# Substitutions in a minibinder against a Rhodanobacteraceae host attachment protein

The starting design is a 64-residue minibinder that lays its first strand alongside a strand of its target, a host attachment protein from Rhodanobacteraceae. The target sequence may represent a single domain of that protein. All structures and outcomes described here are computed predictions, untested by experiment.

Starting design: SDDDPAVIIANGEVIVRPRDGRPHRVPLSALTERARRALEAFQRDLNGETKRALLREVREILRQ

Target: MPNTWILVADAARARLFESLRRGAEPVEIACYYYPDGRSPGRHLEHGRLPRTQESNSPSRHAIEPKTSLRDKHAQRFAETLGAVVRQGRREGRYDRLVLVAPPRFLGALHDSLDEATAACIVGEVRRELMTLSPAELRAHLPR

This is the structural model for those sequences.
């Protein structure tokens, strides 16, 4: 039976649902709350060299407009979510992926996906649906 | 003082991911009753208040 993952997300939080067959009500399997956009950009100044992948050098950036900081936060969160769905694909956890997000964040999600993961997308809903129940969410999903 | 960590509920764990440093993981089976109630509130309403309440309980467990 084809497993479907549904990622419902905005720039600050996400819920991941799994549907084990067509028409089944989605079941939430994970949720994510990312720190708000006021946080300083956390960039690895590993400069370069052979850092462990867990580099932790804090980085303070020049003063930026509020909108730009919000965009950086959203991009980082999208990268985190992209890694989650990419790993799920690698592990064979789903065959079909549905993305539900506001238009700007959906673009950030696409920028974070590799080609193989993007090929699993069977539907996109360009709306904020974070507050819908699983049954209501099901009504917005593609068939 | 603490940064503002991300909180993830996945794979039977509460995962606290600070901006700097290693993530901390607590299995759901290790949560106290107070921590479970805080977790339920957080899962119902993903916001700063419920996050802080959950973190308080989870950090108490991690101090053991």
């Amino acid at each position: 039976m084809p497993n479907t993952w549904i990622l419902v997300a905005d720039a600050a939080r996400a819920r991941l649902f799994e549907s084990l067959r067509r028409g089944a009500e989605p079941v939430e399997i994970a949720c994510y709350y990312y720190p708000d956009g006021r946080s300083p950009g956390r960039h690895l100044e590993h400069g370069r060299l052979p850092r462990t992948q867990e580099s932790n050098s804090p980085s303070r950036h020049a003063i930026e407009p509020k909108t730009s900081l919000r965009d950086k936060h959203a991009q980082r969160f999208a990268e985190t979510l992209g890694a989650v769905v990419r790993q799920g694909r690698r592990e064979g956890r789903y065959d079909r992926l549905v993305l539900v997000a506001p238009p700007r964040f959906l673009g950030a999600l696409h920028d974070s996906l590799d080609e193989a993961t993007a090929a699993c997308i069977v539907g996109e809903v360009r709306r904020e649906l974070m507050t819908l129940s699983p049954a209501e969410l099901r009504a917005h999903l593609p068939r | 003082s603490d940064d503002d960590p991300a909180v993830i509920i996945a794979n039977g764990e509460v995962i606290v991911r600070p901006r700097d440093g290693r993530p901390h993981r607590v299995p759901l089976s290790a949560l106290t009753e107070r921590a479970r109630r805080a977790l339920e509130a957080f899962q119902r309403d993903l916001n700063g208040e419920t996050k802080r309440a959950l973190l308080r309980e989870v950090r108490e467990i991690l101090r053991q």

Binder Val7 and Ile9 form backbone hydrogen bonds with target Tyr33 and Cys31, respectively, while binder Asp4, Ala6 and Ile8 rest against target Pro35, Tyr34 and Tyr32. Farther along the binder, Phe42, Leu46, Gly48 and Lys51 gather around target Tyr33 from two helices and their connecting loop. Binder Gln43 and Leu46 also hydrogen-bond to target Arg15 and Arg13.

Each candidate is made from, and compared with, the working design, meaning the best design so far. Substitutions are always in the binder.

## The paired strand and the surroundings of target Tyr33

Candidate 1. As long as Val7 to Gly, Asp20 to Gly and Asn47 to Glu are included, the binder is predicted to fall far short of the working design. Beforehand, Val7 pairs with target Tyr33, Asn47 grazes that residue and Asp20 has no steady contact. Afterward, no reliable bound arrangement emerges. A flexible glycine may weaken the pairing strand, but the three effects cannot be separated.

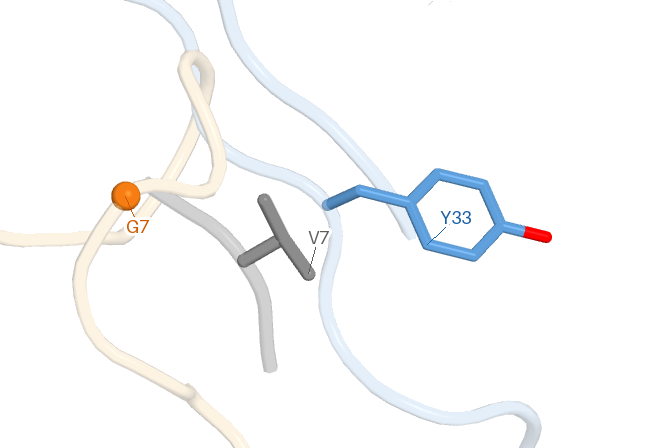
Val7 to Gly near target Tyr33, with the variant laid onto the earlier pose and, as in all close-ups, the old side chain gray, the new one orange and target residues blue. These views use one predicted model apiece and draw its polar contacts as dashes; the text goes by what most predictions agree on, which may be fewer bonds.

Candidate 2. There is reason to expect that Lys51 to Phe makes binding much weaker. Lys51, in the second helix, lies against target Tyr33, which the phenylalanine hardly reaches. The strand also slips by two residues, so that binder Val7 and Ile9 pair with target Cys31 and Ile29. The flexible lysine may help hold the original alignment.

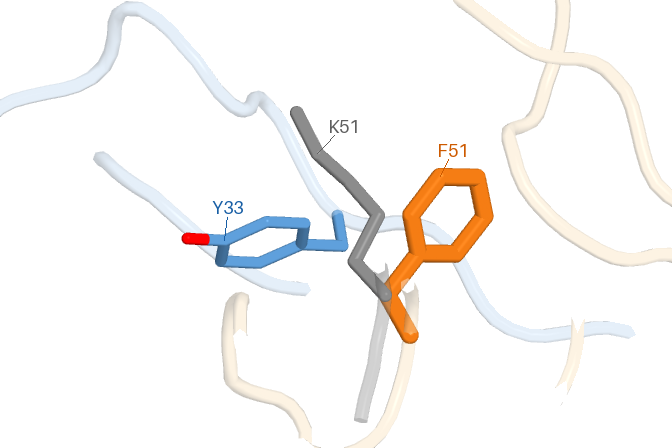
Lys51 to Phe, shown with target Tyr33.

Candidate 3. What is modeled here is Asp45 to Glu, and it appears to impair binding severely. Asp45, in the loop between the helices, only brushes target Arg15, yet one added methylene leaves the binder without a dependable placement. The contacts do not explain so large an effect.

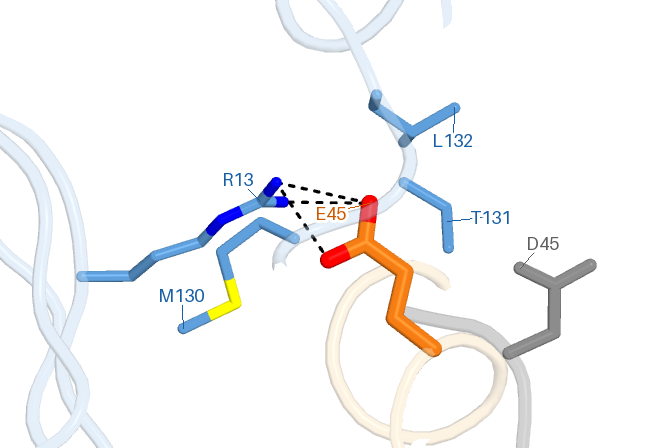
Asp45 to Glu, shown with target Arg13, Met130, Thr131 and Leu132.

Candidate 4. Once Lys51 to Tyr is made, the predicted interaction is undermined. The tyrosine does not keep the lysine's contact with target Tyr33, and the binder shifts, losing packing against target Tyr34 and Pro35 and the hydrogen bond to target Arg13. In this background, neither aromatic ring replaces the lysine.

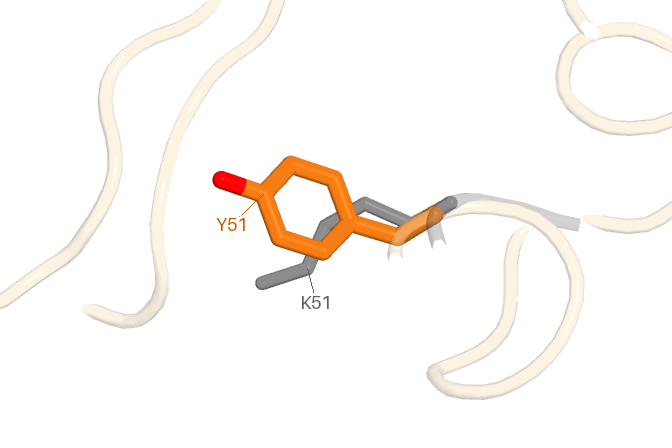
Lys51 to Tyr, with the old binder laid onto the new pose and no target residue near enough to draw.

## The amino-terminal segment beside target Tyr34 and Pro35

Candidate 5. If Asp4 to Ile is made in this binder, predicted binding goes down. Asp4, in the loop before the first strand, touches target Pro35 and lies near the like-charged target Asp36. Isoleucine removes that possible repulsion but finds no steady partner. The binder moves, gaining contacts through Pro5 and Ala6 while losing hydrogen bonds to target Arg13 and Arg15.

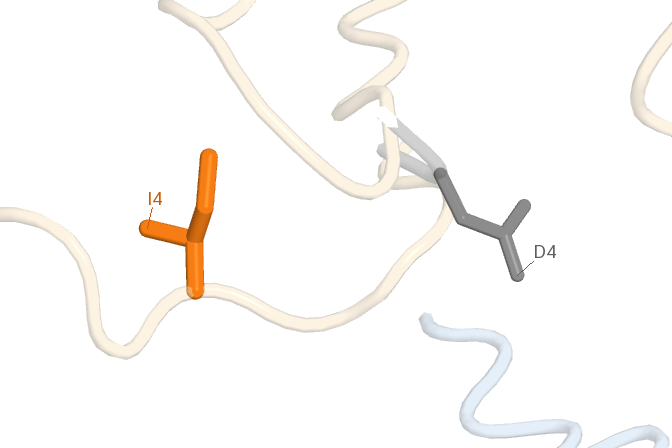
Asp4 to Ile, with the old binder laid onto the new pose and no target residue within drawing range.

Candidate 6. With Asp4 to Val, the modeled binder appears to bind far less tightly. Packing against target Pro35 gives way to a glancing contact with target Tyr34. The shifted binder also loses the packing of Ala6 and Lys51 and the hydrogen bond from Leu46. Both valine and isoleucine are β-branched, which may restrict this loop unfavorably.

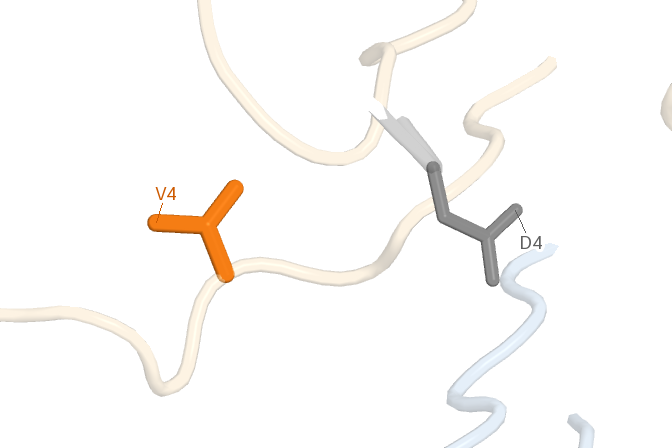
Asp4 to Val, with the old binder laid onto the new pose and no target residue close enough to show.

Candidate 7. As long as Asp4 to Gly, Ala6 to Ile and Leu39 to Lys are included, the binder is predicted to outbind the working design by a wide margin. Where Ala6 meets only target Tyr34, Ile6 also reaches Phe77 and Thr80 on a target helix. Gly4 gives up target Pro35 and skims target Tyr34, with no charge to oppose target Asp36. Position 39, in the first helix, has no steady contact before or after.

The binder resettles, bringing Ala10 against target Ala30 and Phe42 against target Cys31. Burial of the larger hydrophobic side chain at position 6 plausibly contributes, although this candidate isolates no substitution. All three are carried forward in the new working design.

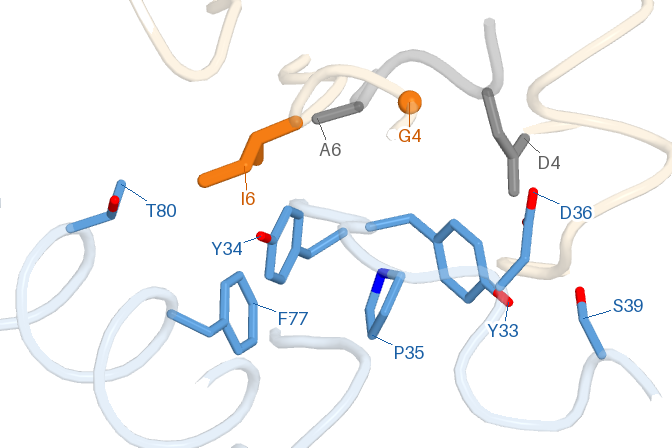
Ala6 to Ile and Asp4 to Gly, shown with target Tyr34, Pro35, Asp36, Phe77 and Thr80.

Candidate 8. There is reason to expect that Ile6 to Val makes binding much weaker. Valine, one carbon smaller, keeps the contact with target Tyr34 but loses target Phe77 and Thr80. This single change suggests that reaching the target helix matters greatly in the present arrangement.

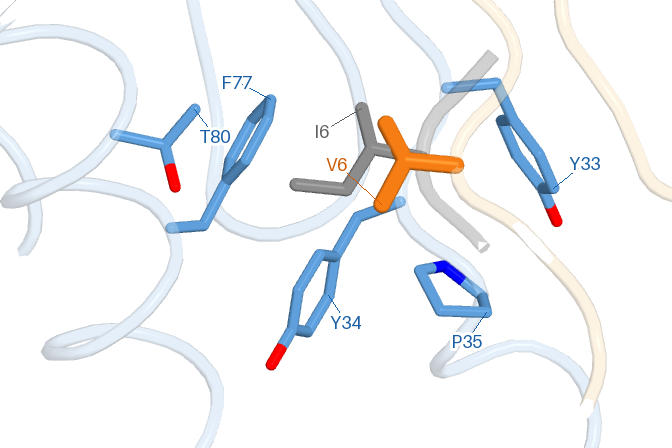
Ile6 to Val, shown with target Tyr33, Tyr34, Pro35, Phe77 and Thr80.

## The target strands and the adjoining helix

Candidate 9. What is modeled in this case is Ile6 to Val with Phe42 to Trp and Gln43 to Trp, and the combination appears to impair binding greatly. In the working design's first helix, Phe42 covers target Cys31 and Tyr33, and Gln43 bonds through its backbone to target Arg15. The variant cannot be placed with confidence. Two tryptophans may crowd this surface, but Val6 is already costly alone.

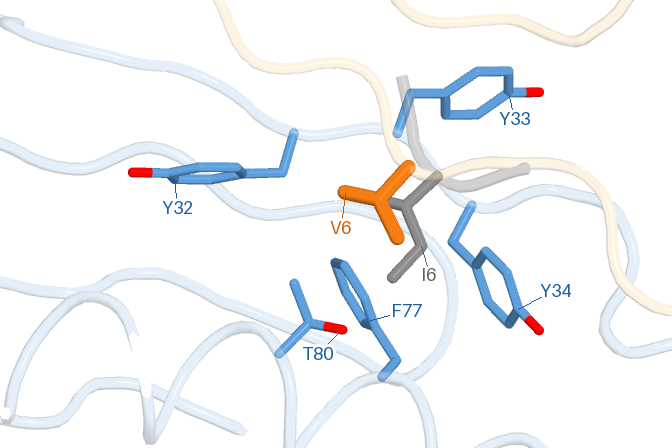
Ile6 to Val, shown with target Tyr32, Tyr33, Tyr34, Phe77 and Thr80.

Candidate 10. Once Ala10 to Gln, Arg19 to Gln and Leu46 to Ile are made, the predicted interaction is badly undermined. Originally, Ala10 touches target Ala30, Arg19 lies against target Arg76 despite their like charges, and Leu46 nestles among target Arg13, Arg15, Cys31 and Tyr33. No convincing complex remains. Isoleucine's different branching may fit the leucine site poorly, though either glutamine could also be responsible.

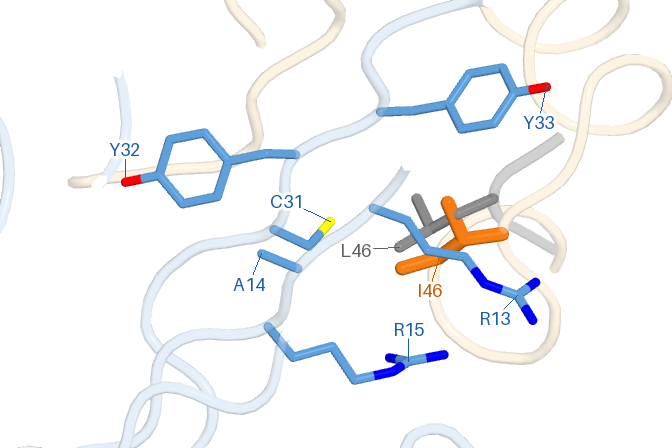
Leu46 to Ile, shown with target Arg13, Arg15, Cys31 and Tyr33.

Candidate 11. If Arg17 to Tyr is made, predicted binding drops sharply. Arg17, on the binder's second strand, has only a marginal contact with target Thr80, and the tyrosine has no steady one. This small difference does not account for the result.

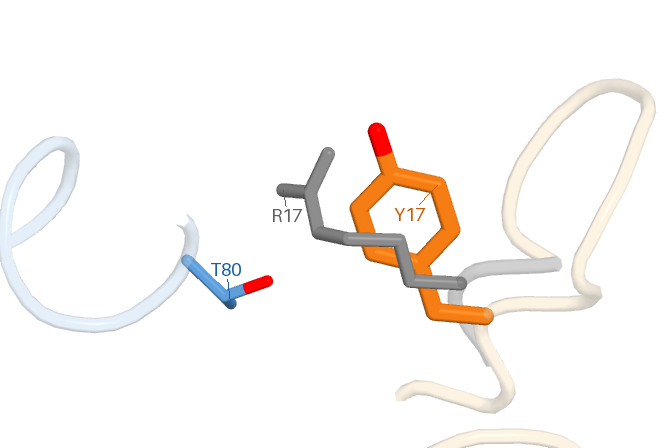
Arg17 to Tyr, shown with target Thr80.

Candidate 12. With Gly4 to Val, Pro5 to Val and Leu46 to Pro, the binder is modeled as binding much less tightly. Val4 loses its light touch on target Tyr34, while Val5 settles against that ring. Pro46 keeps target Tyr33 and makes a backbone hydrogen bond to target Arg38, but abandons target Arg13, Arg15 and Cys31. Binder Ile9 and Phe42 also leave target Cys31, suggesting that the shift breaks up a useful hydrophobic cluster.

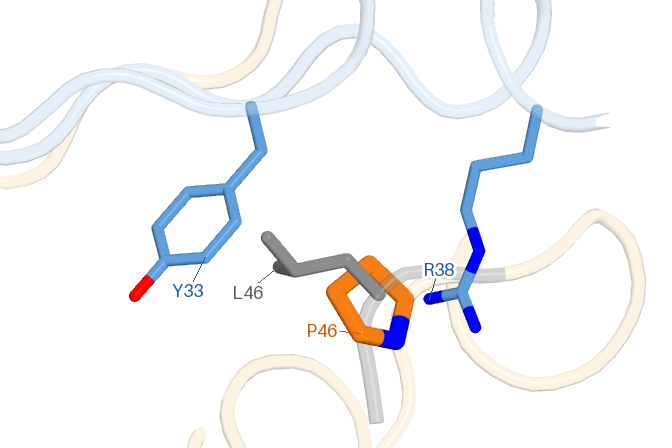
Leu46 to Pro near target Tyr33 and Arg38, with the old binder laid onto the new pose.

Candidate 13. As long as Ile9 to Gln is included, the binder is expected to underperform the working design by a large margin. Ile9 both pairs with the backbone of target Cys31 and packs against it, whereas the variant has no well-defined bound position. Glutamine could make the same backbone bonds, so the likely cost is a polar amide where a hydrophobic side chain fits.

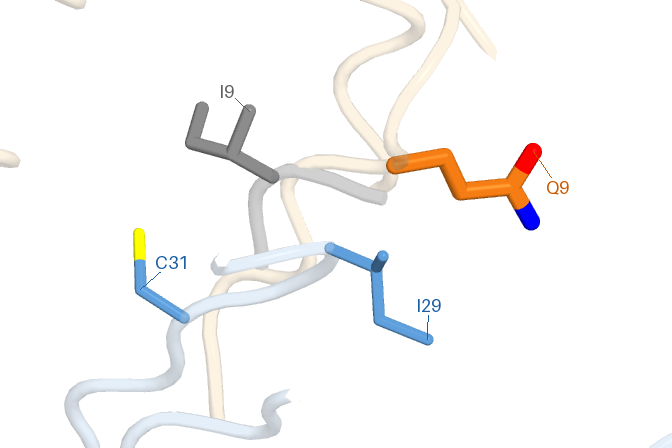
Ile9 to Gln near target Ile29 and Cys31, with the variant laid onto the earlier pose.

## Target Tyr33 and the loop that follows it

Candidate 14. There is reason to expect that Gly48 to Asp makes binding stronger. Gly48, in the second helix, offers only a backbone hydrogen bond to target Tyr33. Aspartate keeps it, adds another hydrogen bond to that tyrosine and one to the backbone of target Asp36, and packs against both residues. The short carboxylate seems well placed to accept these bonds, despite the acidic neighbor. This candidate becomes the working design.

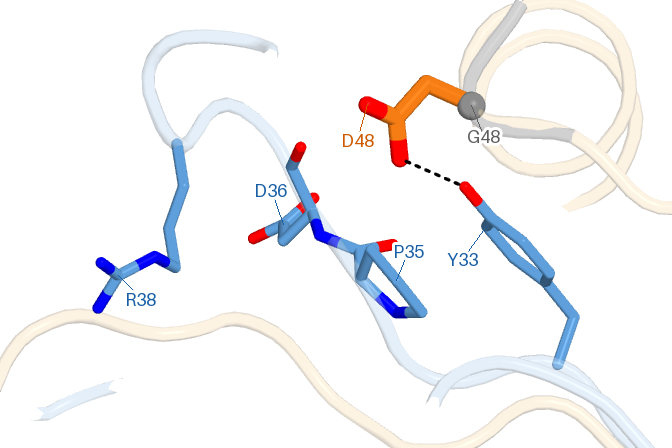
Gly48 to Asp, shown with target Tyr33, Pro35, Asp36 and Arg38.

Candidate 15. What is modeled here is Ile6 to Ala, Ile8 to Val and Lys51 to Tyr, and together they appear to leave binding about the same. In a shifted arrangement, Ala6 trades the isoleucine's contacts for target Tyr33 and Pro35, and binder Pro5 reaches target Thr80. Val8 retains target Tyr32, and Tyr51 keeps target Tyr33 while hydrogen-bonding to target Arg38. Binder Asp48 loses target Asp36.

The gains may offset the losses, which suggests that the earlier penalties at positions 6 and 51 depend on context. The working design is retained.

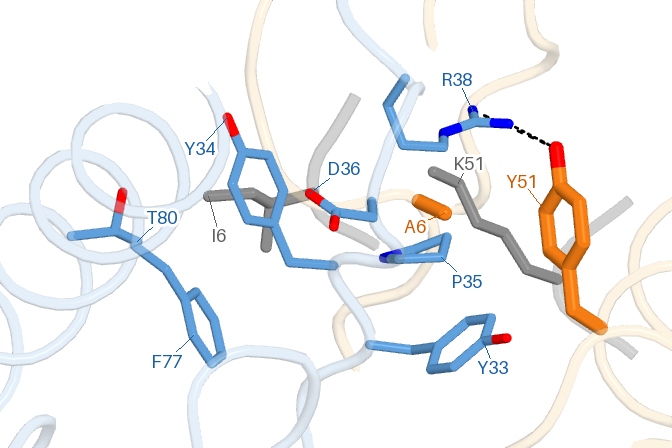
Ile6 to Ala and Lys51 to Tyr, shown with target Tyr33, Tyr34, Pro35, Arg38, Phe77 and Thr80.

Candidate 16. Once Asn11 to Pro, Asp48 to Glu and Lys51 to Glu are made, the computed interaction is weakened. Loop position 11 stays at the fringe near target Ile29. Glu51 keeps target Tyr33 and gains a salt bridge with target Arg38, but Glu48 holds none of the aspartate's contacts, and binder Arg44 loses a backbone hydrogen bond to target Arg15. These losses may outweigh the new charge pair.

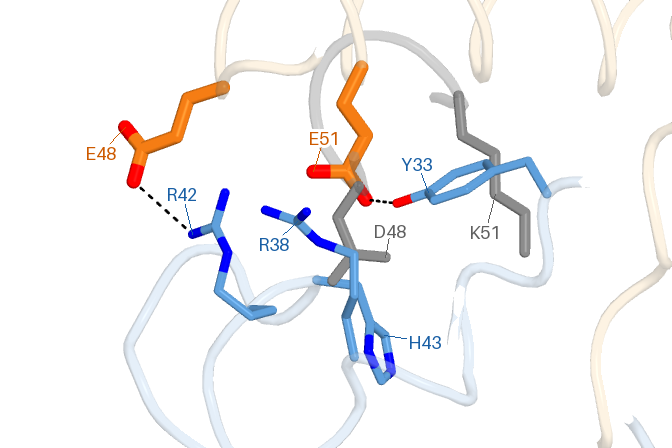
Lys51 to Glu and Asp48 to Glu near target Tyr33, Arg38, Arg42 and His43, with the old binder laid onto the new pose.

Candidate 17. If Asp3 to Asn is made, predicted binding stays about level. Both side chains touch and hydrogen-bond to target His73, so this loop contact apparently needs no negative charge. Asn3 adds packing against target Tyr34, while binder Asp48 loses its bond to target Asp36. The substitution is not kept.

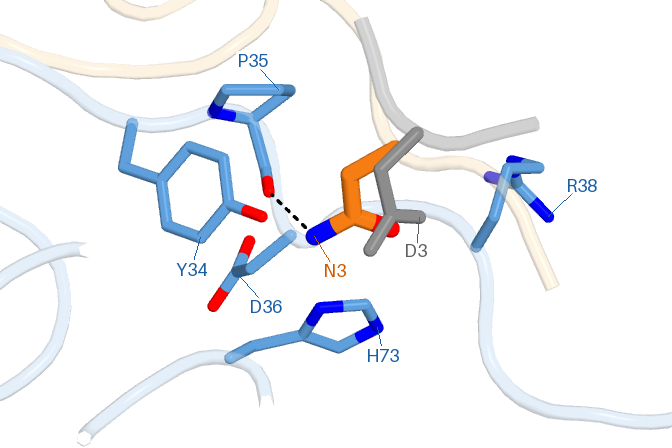
Asp3 to Asn, shown with target Tyr34, Pro35, Asp36, Arg38 and His73.

Candidate 18. With Val7 to Phe, the modeled binder appears to bind about as tightly as before. Backbone pairing with target Tyr33 persists, and the ring reaches target Pro35. Binder Asp48 loses its contacts with target Asp36, possibly canceling the gain. The working design keeps Val7.

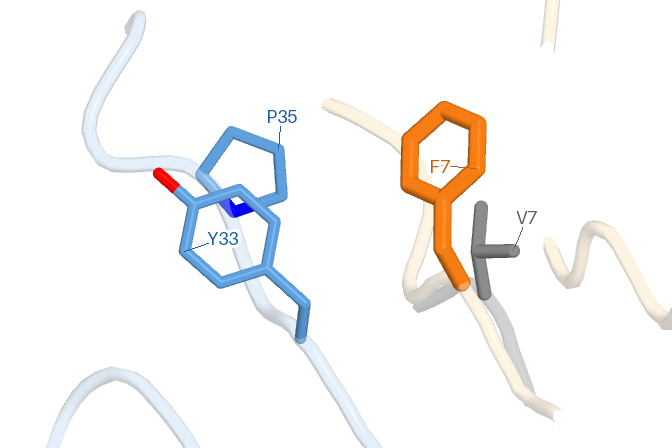
Val7 to Phe, shown with target Tyr33 and Pro35.

## The interface as a whole

The best design overall is candidate 14, which carries Asp4 to Gly, Ala6 to Ile, Leu39 to Lys and Gly48 to Asp. Its interface is modeled with confidence, and it is predicted to bind far better than the starting design.

Final design: SDDGPIVIIANGEVIVRPRDGRPHRVPLSALTERARRAKEAFQRDLNDETKRALLREVREILRQ

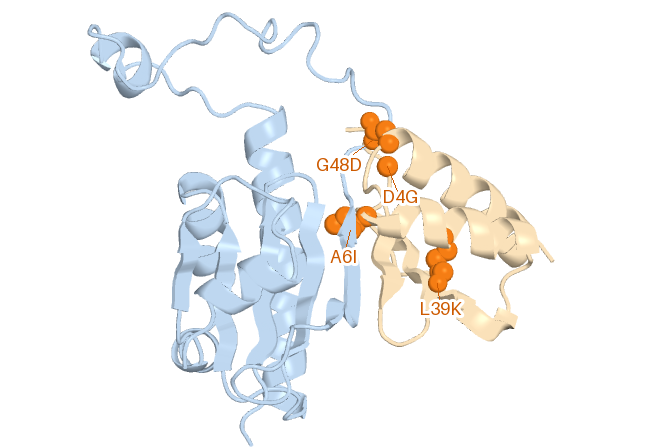
The final complex, with the target pale blue, the binder pale orange and side chains that differ from the start as orange spheres.

The predictions favor a binder strand that pairs with target Tyr33 and Cys31 through positions 7 and 9. Position 7 accepts valine or phenylalanine, whereas position 9 prefers hydrophobic isoleucine to glutamine. At position 6, isoleucine spans target Tyr34, Phe77 and Thr80. Valine falls short, and alanine is tolerated in one combination that repositions the binder.

On the helical side, the predictions favor keeping hydrophobic Phe42 and Leu46 over target Cys31 and Tyr33, with backbone hydrogen bonds to target Arg13 and Arg15, although neither binder residue is varied alone. They also favor a short hydrogen-bond acceptor, aspartate, at position 48, and lysine at position 51 against target Tyr33.

They disfavor β-branched residues at position 4, an aromatic residue introduced alone at position 51 of the starting design, and changes that pull the binder off target Cys31. Binder Arg17 and Asp45 are also best retained, since their sparse target contacts do not make them safe to replace.